# Designing a minibinder for a Bacillota winged helix protein

A surface that mixes hydrophobic and charged side chains poses a double problem: a binder must cover the greasy patches without stranding polar groups away from water. The site here, on a winged helix DNA-binding domain-containing protein from Bacillota, was such a surface.

Target sequence: MAERSNKQPEIDKIIHERTRLLILSYLAAGEVSRVSFTELKEKLELTAGNLSVHLRNLEDAGYVKISKRIVGRKPATSVIITTEGMTALNKYLAEMERLINQVKSSGDTEGGV

Starting two-helix binder: SEEEEEIEEIIEIAEEYKEILADTIAVLVKREEEEGGGKRLRRLIKYLSILKSLFEEAIEALEEKRRQQ

Backbone model:
Amino acid sequence: MAERSNKQPEIDKIIHERTRLLILSYLAAGEVSRVSFTELKEKLELTAGNLSVHLRNLEDAGYVKISKRIVGRKPATSVIITTEGMTALNKYLAEMERLINQVKSSGDTEGGV
Amino acid sequence: SEEEEEIEEIIEIAEEYKEILADTIAVLVKREEEEGGGKRLRRLIKYLSILKSLFEEAIEALEEKRRQQ
């Protein structure tokens, strides 16, 4: 996607959005990569509609998987970060680090980095 | 000047990234305080904090460069 832009930086526009970065980071931080929709909504302080839209975007990109099942007699929705999502998040953060270090190096005289 | 305008635009963009990182860190730190944290959570908080510091340093350097223009 960003690669189709001329010589623009390779910033993942799916991840470079406040709410989607929050979602992926929250999912990636856990020892278990599965988190309920309710937990995400409450912890990230989102409306259900807002969360649903962002999760759809992430699922369309392949970065999360939305799983629905019945627990007892009620449907339960959970979200799992995929391997592709973990890789994309790590790449996004590394690209941010690389770009900002380039900016710092242009003003930095230490040389021995 | 045109160079001053470019520097100011870069500063605004860098501040936006810094704010996004700060919001993400705050959510994760609150999770650690309320639930305790595993190694992944603590590692991510540390990495994001390092990134935020890099943006802060870059903004300071750019602001100094702008003043010397």

All structures and binding changes came from computation, not measurement. Each round altered the reference, meaning the best design so far, and substitutions always refer to the binder.

## Round 1: R40G and L54F

Built from the starting design, the R40G/L54F variant was predicted to be a far weaker binder. In helix 2, binder Arg40 had hydrogen-bonded to target Gly30 and Glu31, whereas glycine only grazed target Ala29. Binder Phe54 still rested on target Ile100. A loosened hold on the target's loop was a plausible cause, though neither substitution was tested alone.

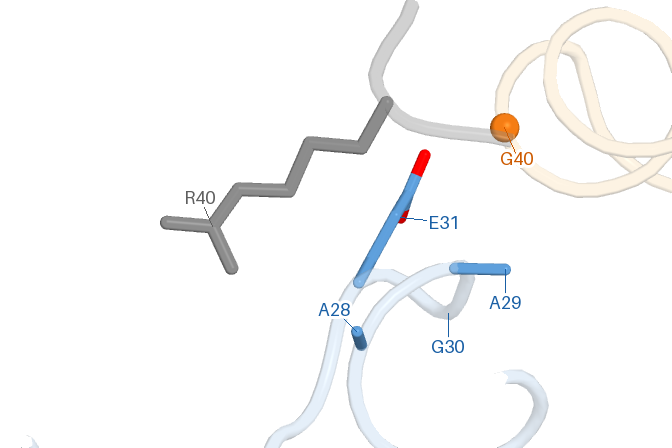
R40G, with the old side chain gray, the new residue orange, and target Ala28 through Glu31 blue. The close-ups each come from a single predicted structure, whose polar contacts are dashed; only those that persist from model to model count as bonds in the text.

## Round 2: E19L and R40L

What E19L and R40L did was sharply reduce predicted binding. Binder Glu19, in helix 1, had only brushed target Arg18, while binder Arg40 had held the loop. The variant could not be placed reliably, so its contacts offered no explanation.

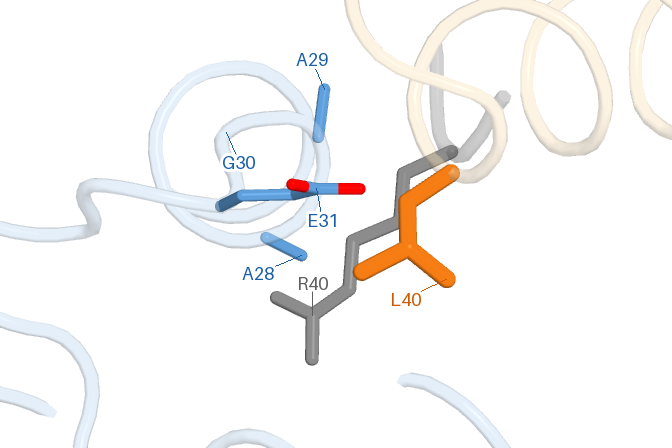
R40L beside target Ala28, Ala29, Gly30 and Glu31.

## Round 3: E6K and L48M

With E6K and L48M, modelled affinity appeared higher, and the variant became the reference. Binder position 6, in helix 1, had no lasting target contact either way. In helix 2, flexible Met48 lay against target Leu93, as leucine had. New contacts elsewhere, including binder Tyr17 with target Leu99 and binder Leu51 with target Met96, suggested better overall seating.

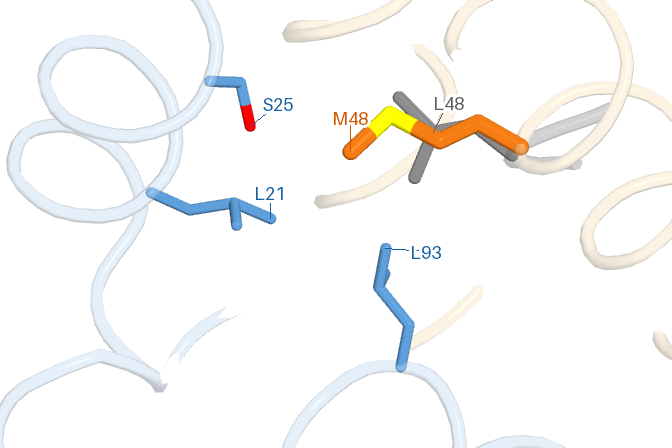
L48M with target Leu21, Ser25 and Leu93.

## Round 4: E3L and R40L

The expected effect of E3L with R40L on affinity was detrimental. Binder position 3, in helix 1, stayed off the interface. Leucine at 40 could not reproduce arginine's hydrogen bond to the backbone of target Gly30, and binder Leu41 lost its backbone bond to target Ala29, again implicating the loop region.

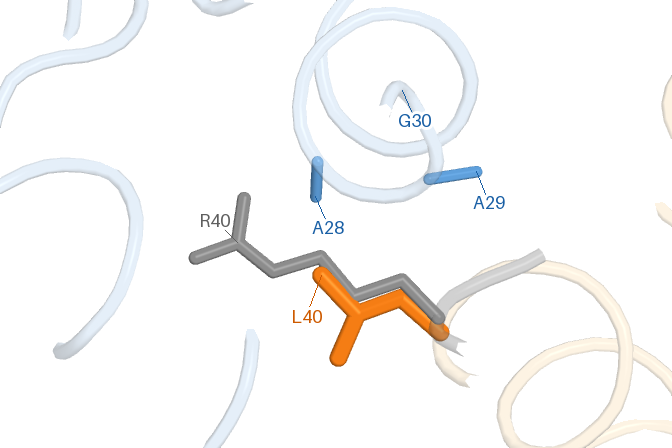
R40L near target Ala28, Ala29 and Gly30.

## Round 5: I13E and L51A

Put simply, I13E and L51A were predicted to make the binder stick far less tightly. Binder Leu51, in helix 2, had covered target Leu93, Met96 and Glu97; alanine merely skimmed target Ile100. In helix 1, Glu13 gave up a faint contact with target Leu99. Lost hydrophobic burial probably contributed.

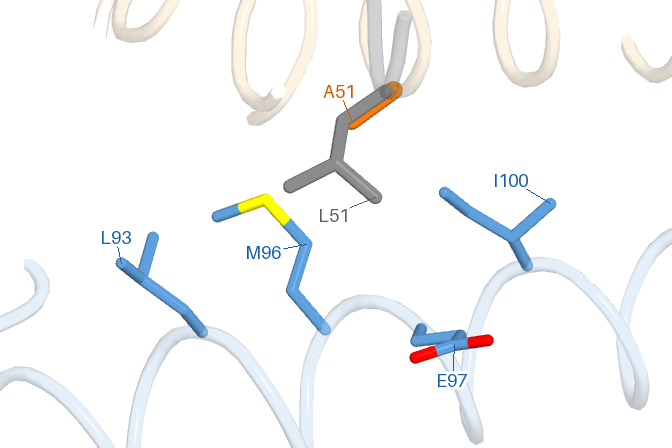
L51A among target Leu93, Met96, Glu97 and Ile100.

## Round 6: E16K and L51M

The E16K/L51M variant was computed to be a much weaker binder than the reference. In helix 1, Lys16 lost glutamate's hydrogen bond to target His16. Binder Met51 kept target Met96 but traded Leu93 and Glu97 for Ile100. Either the missing bond or the shifted packing could have been responsible.

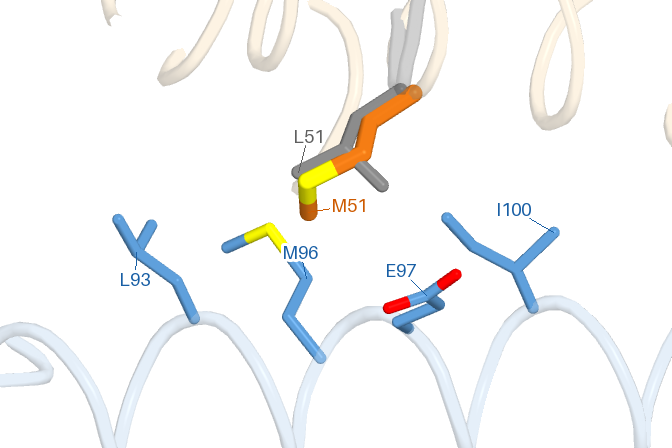
L51M facing target Leu93, Met96, Glu97 and Ile100.

## Round 7: E3Y and K30R

E3Y and K30R basically left predicted binding as it was, and were not kept. Neither new helix 1 residue engaged the target steadily. The salt bridge from binder Lys30 to target Glu45 disappeared, suggesting that it mattered little.

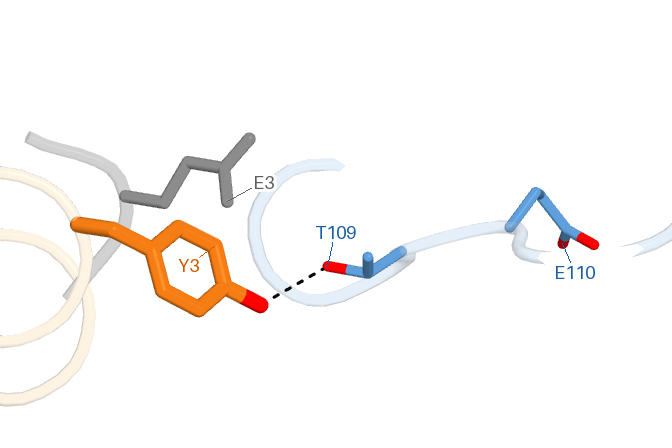
E3Y with target Thr109 and Glu110.

## Round 8: V27L and A58L

Computed affinity seemed higher with V27L and A58L, and both were carried forward. In helix 1, Val27 had contacted target Leu22; the longer leucine also reached target Tyr26 and Leu44. In helix 2, Leu58 settled on target Val103, which alanine had scarcely reached. Fuller hydrophobic packing at either position may have helped.

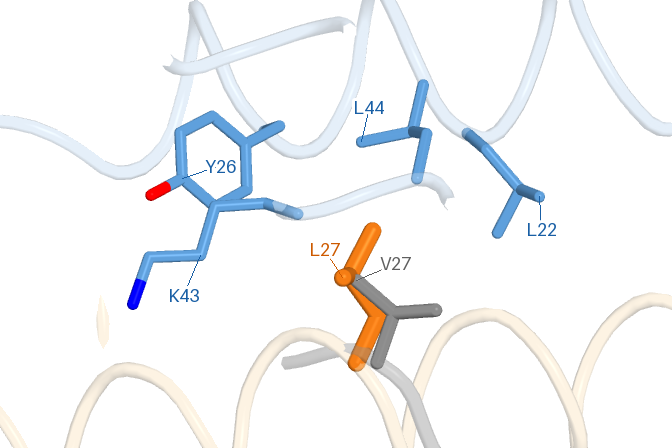
V27L amid target Leu22, Tyr26, Lys43 and Leu44.

## Round 9: L21F and L28H

The predicted effect of L21F with L28H on affinity was severely detrimental. Both helix 1 positions nevertheless gained contacts. Binder Phe21 added target Leu21 and Leu93 to Met96, and binder His28 hydrogen-bonded to target Ser25, which leucine had only grazed. Backbone bonds to target Ala29 and Glu31 vanished, however, so the rings may have disturbed the fit.

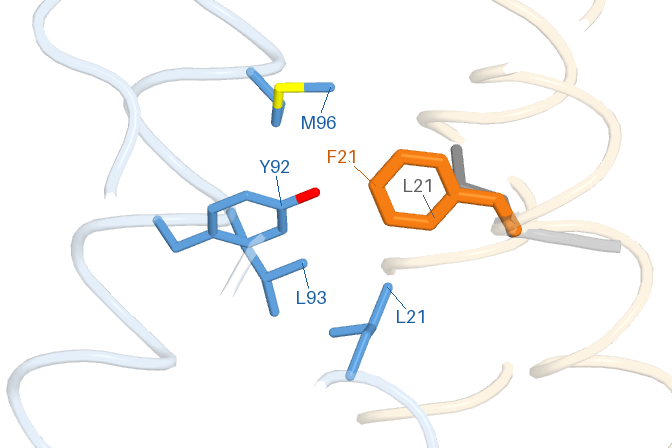
L21F beside target Leu21, Tyr92, Leu93 and Met96.

## Round 10: I10Q

In short, I10Q made the binder stick more tightly in the model, giving a new reference. In helix 1, Ile10 had leaned on target Val103, which glutamine hardly touched. Meanwhile, binder Glu16 regained a hydrogen bond to target His16, and binder Leu58 reached target Lys104. The benefit belonged to this lone substitution, but may have been indirect.

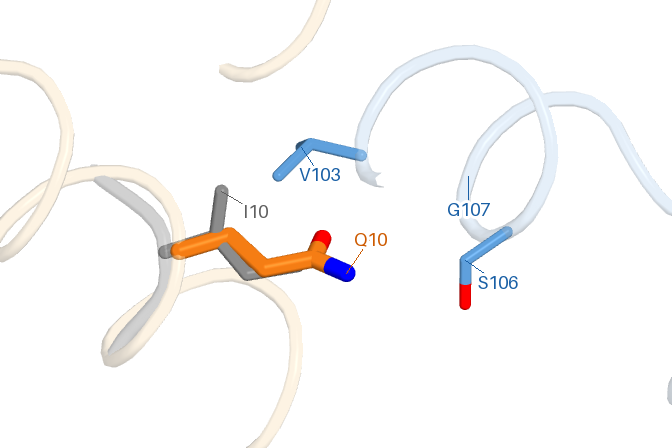
I10Q near target Val103, Ser106 and Gly107.

## Round 11: K39P and L54R

The K39P/L54R variant was predicted to bind about as strongly as the reference, which stayed in place. Early in helix 2, Pro39 brushed target Glu31 as lysine had. Binder Arg54 remained on target Ile100 and hydrogen-bonded to target Asn101, a gain perhaps offset by repulsion from target Lys104.

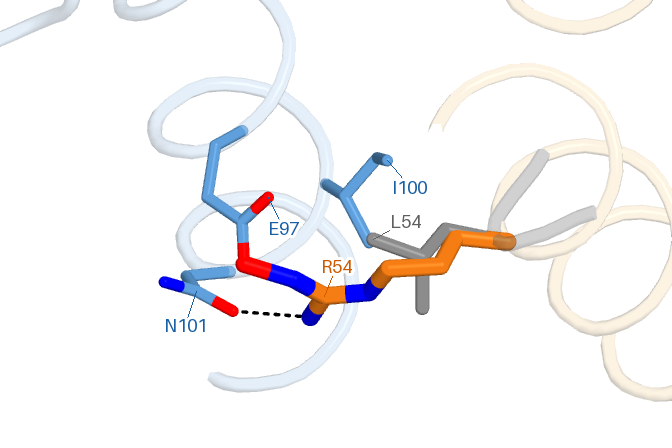
L54R with target Glu97, Ile100 and Asn101.

## Round 12: I20M and L27V

What I20M and L27V did was leave modelled binding about the same, so neither was adopted. In helix 1, Met20 spread beyond target Leu21 to His16, Glu17 and Arg18. Binder Val27 retained all of leucine's partners this time, a caution against crediting round 8 to V27L alone.

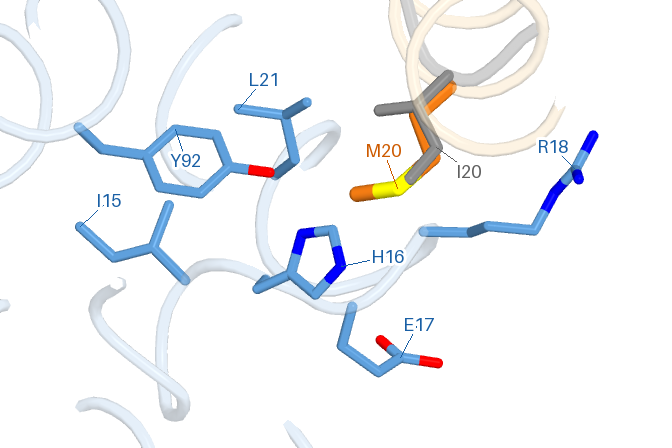
I20M among target His16, Glu17, Arg18 and Leu21.

## Round 13: Q10K and T24I

With Q10K and T24I, predicted affinity appeared lower. Binder Lys10 only skimmed target Val103 and Ser106, while Ile24, in helix 1, kept threonine's contact with target Leu22. These local contacts explained little, although elsewhere the bond to target His16 and the packing on target Ser25 were lost.

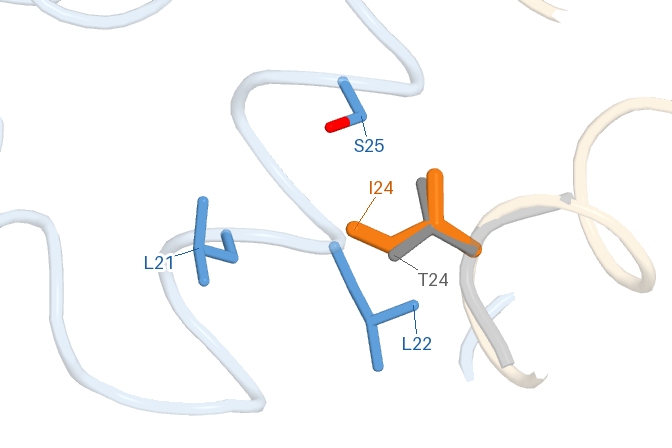
T24I facing target Leu21, Leu22 and Ser25.

## Round 14: I20T

The computed effect of I20T on affinity was detrimental. Binder Thr20 still met target Leu21, but being smaller and more polar than isoleucine, it probably covered that hydrophobic side chain less well. Binder Glu16 also lost its bond to target His16.

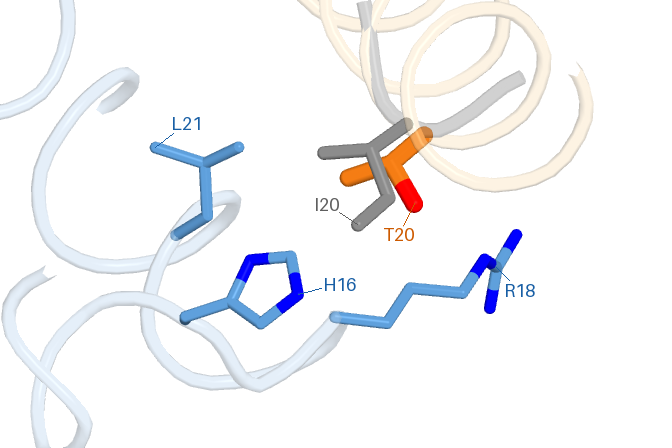
I20T beside target His16, Arg18 and Leu21.

## Round 15: L51F and L54M

Put simply, L51F and L54M loosened the binder's predicted grip. Both helix 2 positions kept their partners, but binder Tyr47 came off target Leu93 and binder Leu58 off target Lys104. The new shapes may have unsettled their neighbours.

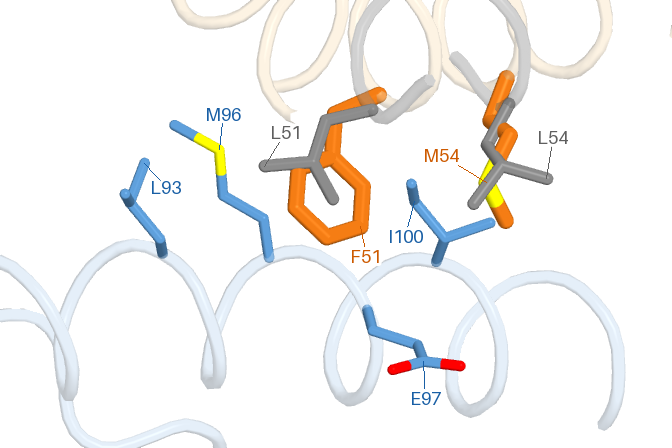
L51F and L54M with target Leu93, Met96, Glu97 and Ile100.

## Round 16: I20L and Y47P

The I20L/Y47P variant was modelled as neither clearly stronger nor weaker, and was set aside. Binder position 20 switched from target Leu21 to Arg18, and Pro47, in helix 2, lost tyrosine's contact with target Leu93. Proline usually strains a helix, and the contacts did not explain this tolerance.

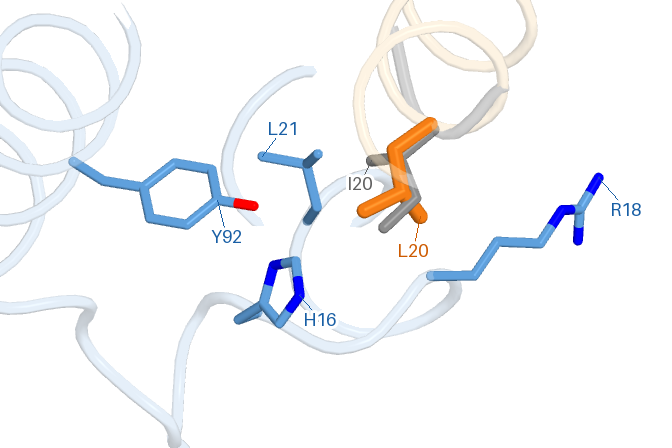
I20L near target His16, Arg18, Leu21 and Tyr92.

## Round 17: E16I and E34I

Essentially, E16I and E34I reduced expected binding. In helix 1, Glu16 had hydrogen-bonded to target His16, and Glu34 had formed a salt bridge with target Lys43. Isoleucine could supply neither interaction and barely reached either partner, a likely reason for the decline.

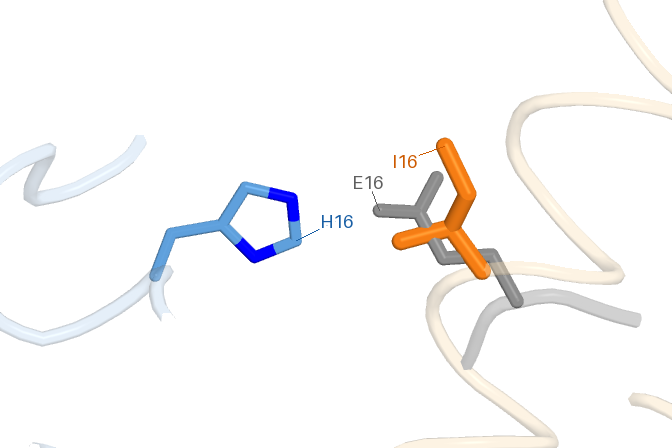
E16I beside target His16.

## Round 18: L21D and R31Q

With L21D and R31Q, modelled affinity appeared far lower. In helix 1, binder Asp21 abandoned leucine's contact with target Met96, while binder Gln31 bonded to the backbone of target Lys43 instead of Tyr26. The binder shifted position, perhaps because a charge is costly to bury, perhaps because arginine's anchorage was gone.

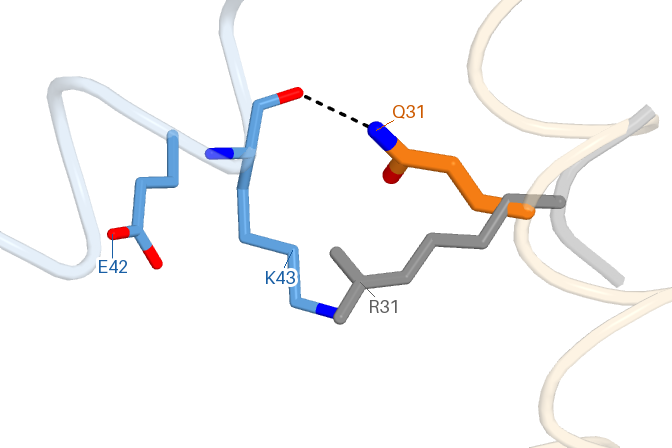
R31Q near target Glu42 and Lys43, with the old binder laid onto the new pose.

## The final design

The best design came from round 10. It carried E6K, I10Q, V27L, L48M and A58L, and was predicted to bind far better than the start.

Final sequence: SEEEEKIEEQIEIAEEYKEILADTIALLVKREEEEGGGKRLRRLIKYMSILKSLFEELIEALEEKRRQQ

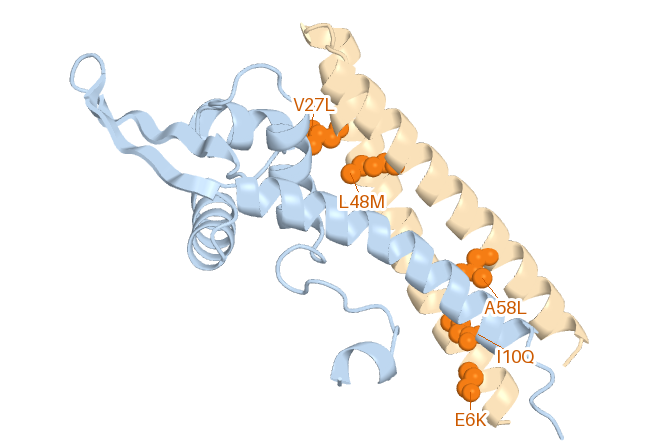
The final complex, with the target pale blue, the binder pale orange, and side chains that differ from the start as orange spheres.

## What this target wants from a binder

The predictions favored two largely hydrophobic strips. Binder Tyr17, Leu21, Met48, Leu51, Phe55 and Leu58 covered the target helix face from Leu93 to Lys104. Binder Ile20, Thr24, Leu27 and Leu28 covered target Leu21, Leu22, Ser25 and Tyr26. Position 20 did best with a nonpolar side chain, whereas peripheral position 10 preferred glutamine to isoleucine.

The favored design also held polar anchors: binder Glu16 to target His16, binder Asp23 to target Arg18, binder Glu34 and Glu35 to target Lys43, and binder Arg31 and Arg40 to the target backbone at Tyr26 and Gly30.

The predictions argued against replacing binder Arg40 or Leu51, putting a ring or a charge at binder position 21, or making the acidic anchors hydrophobic. Those warnings all came from paired substitutions, so individual blame remained uncertain. Overall, the predictions favored side chains that fitted without disturbing their neighbours over those that merely added contacts.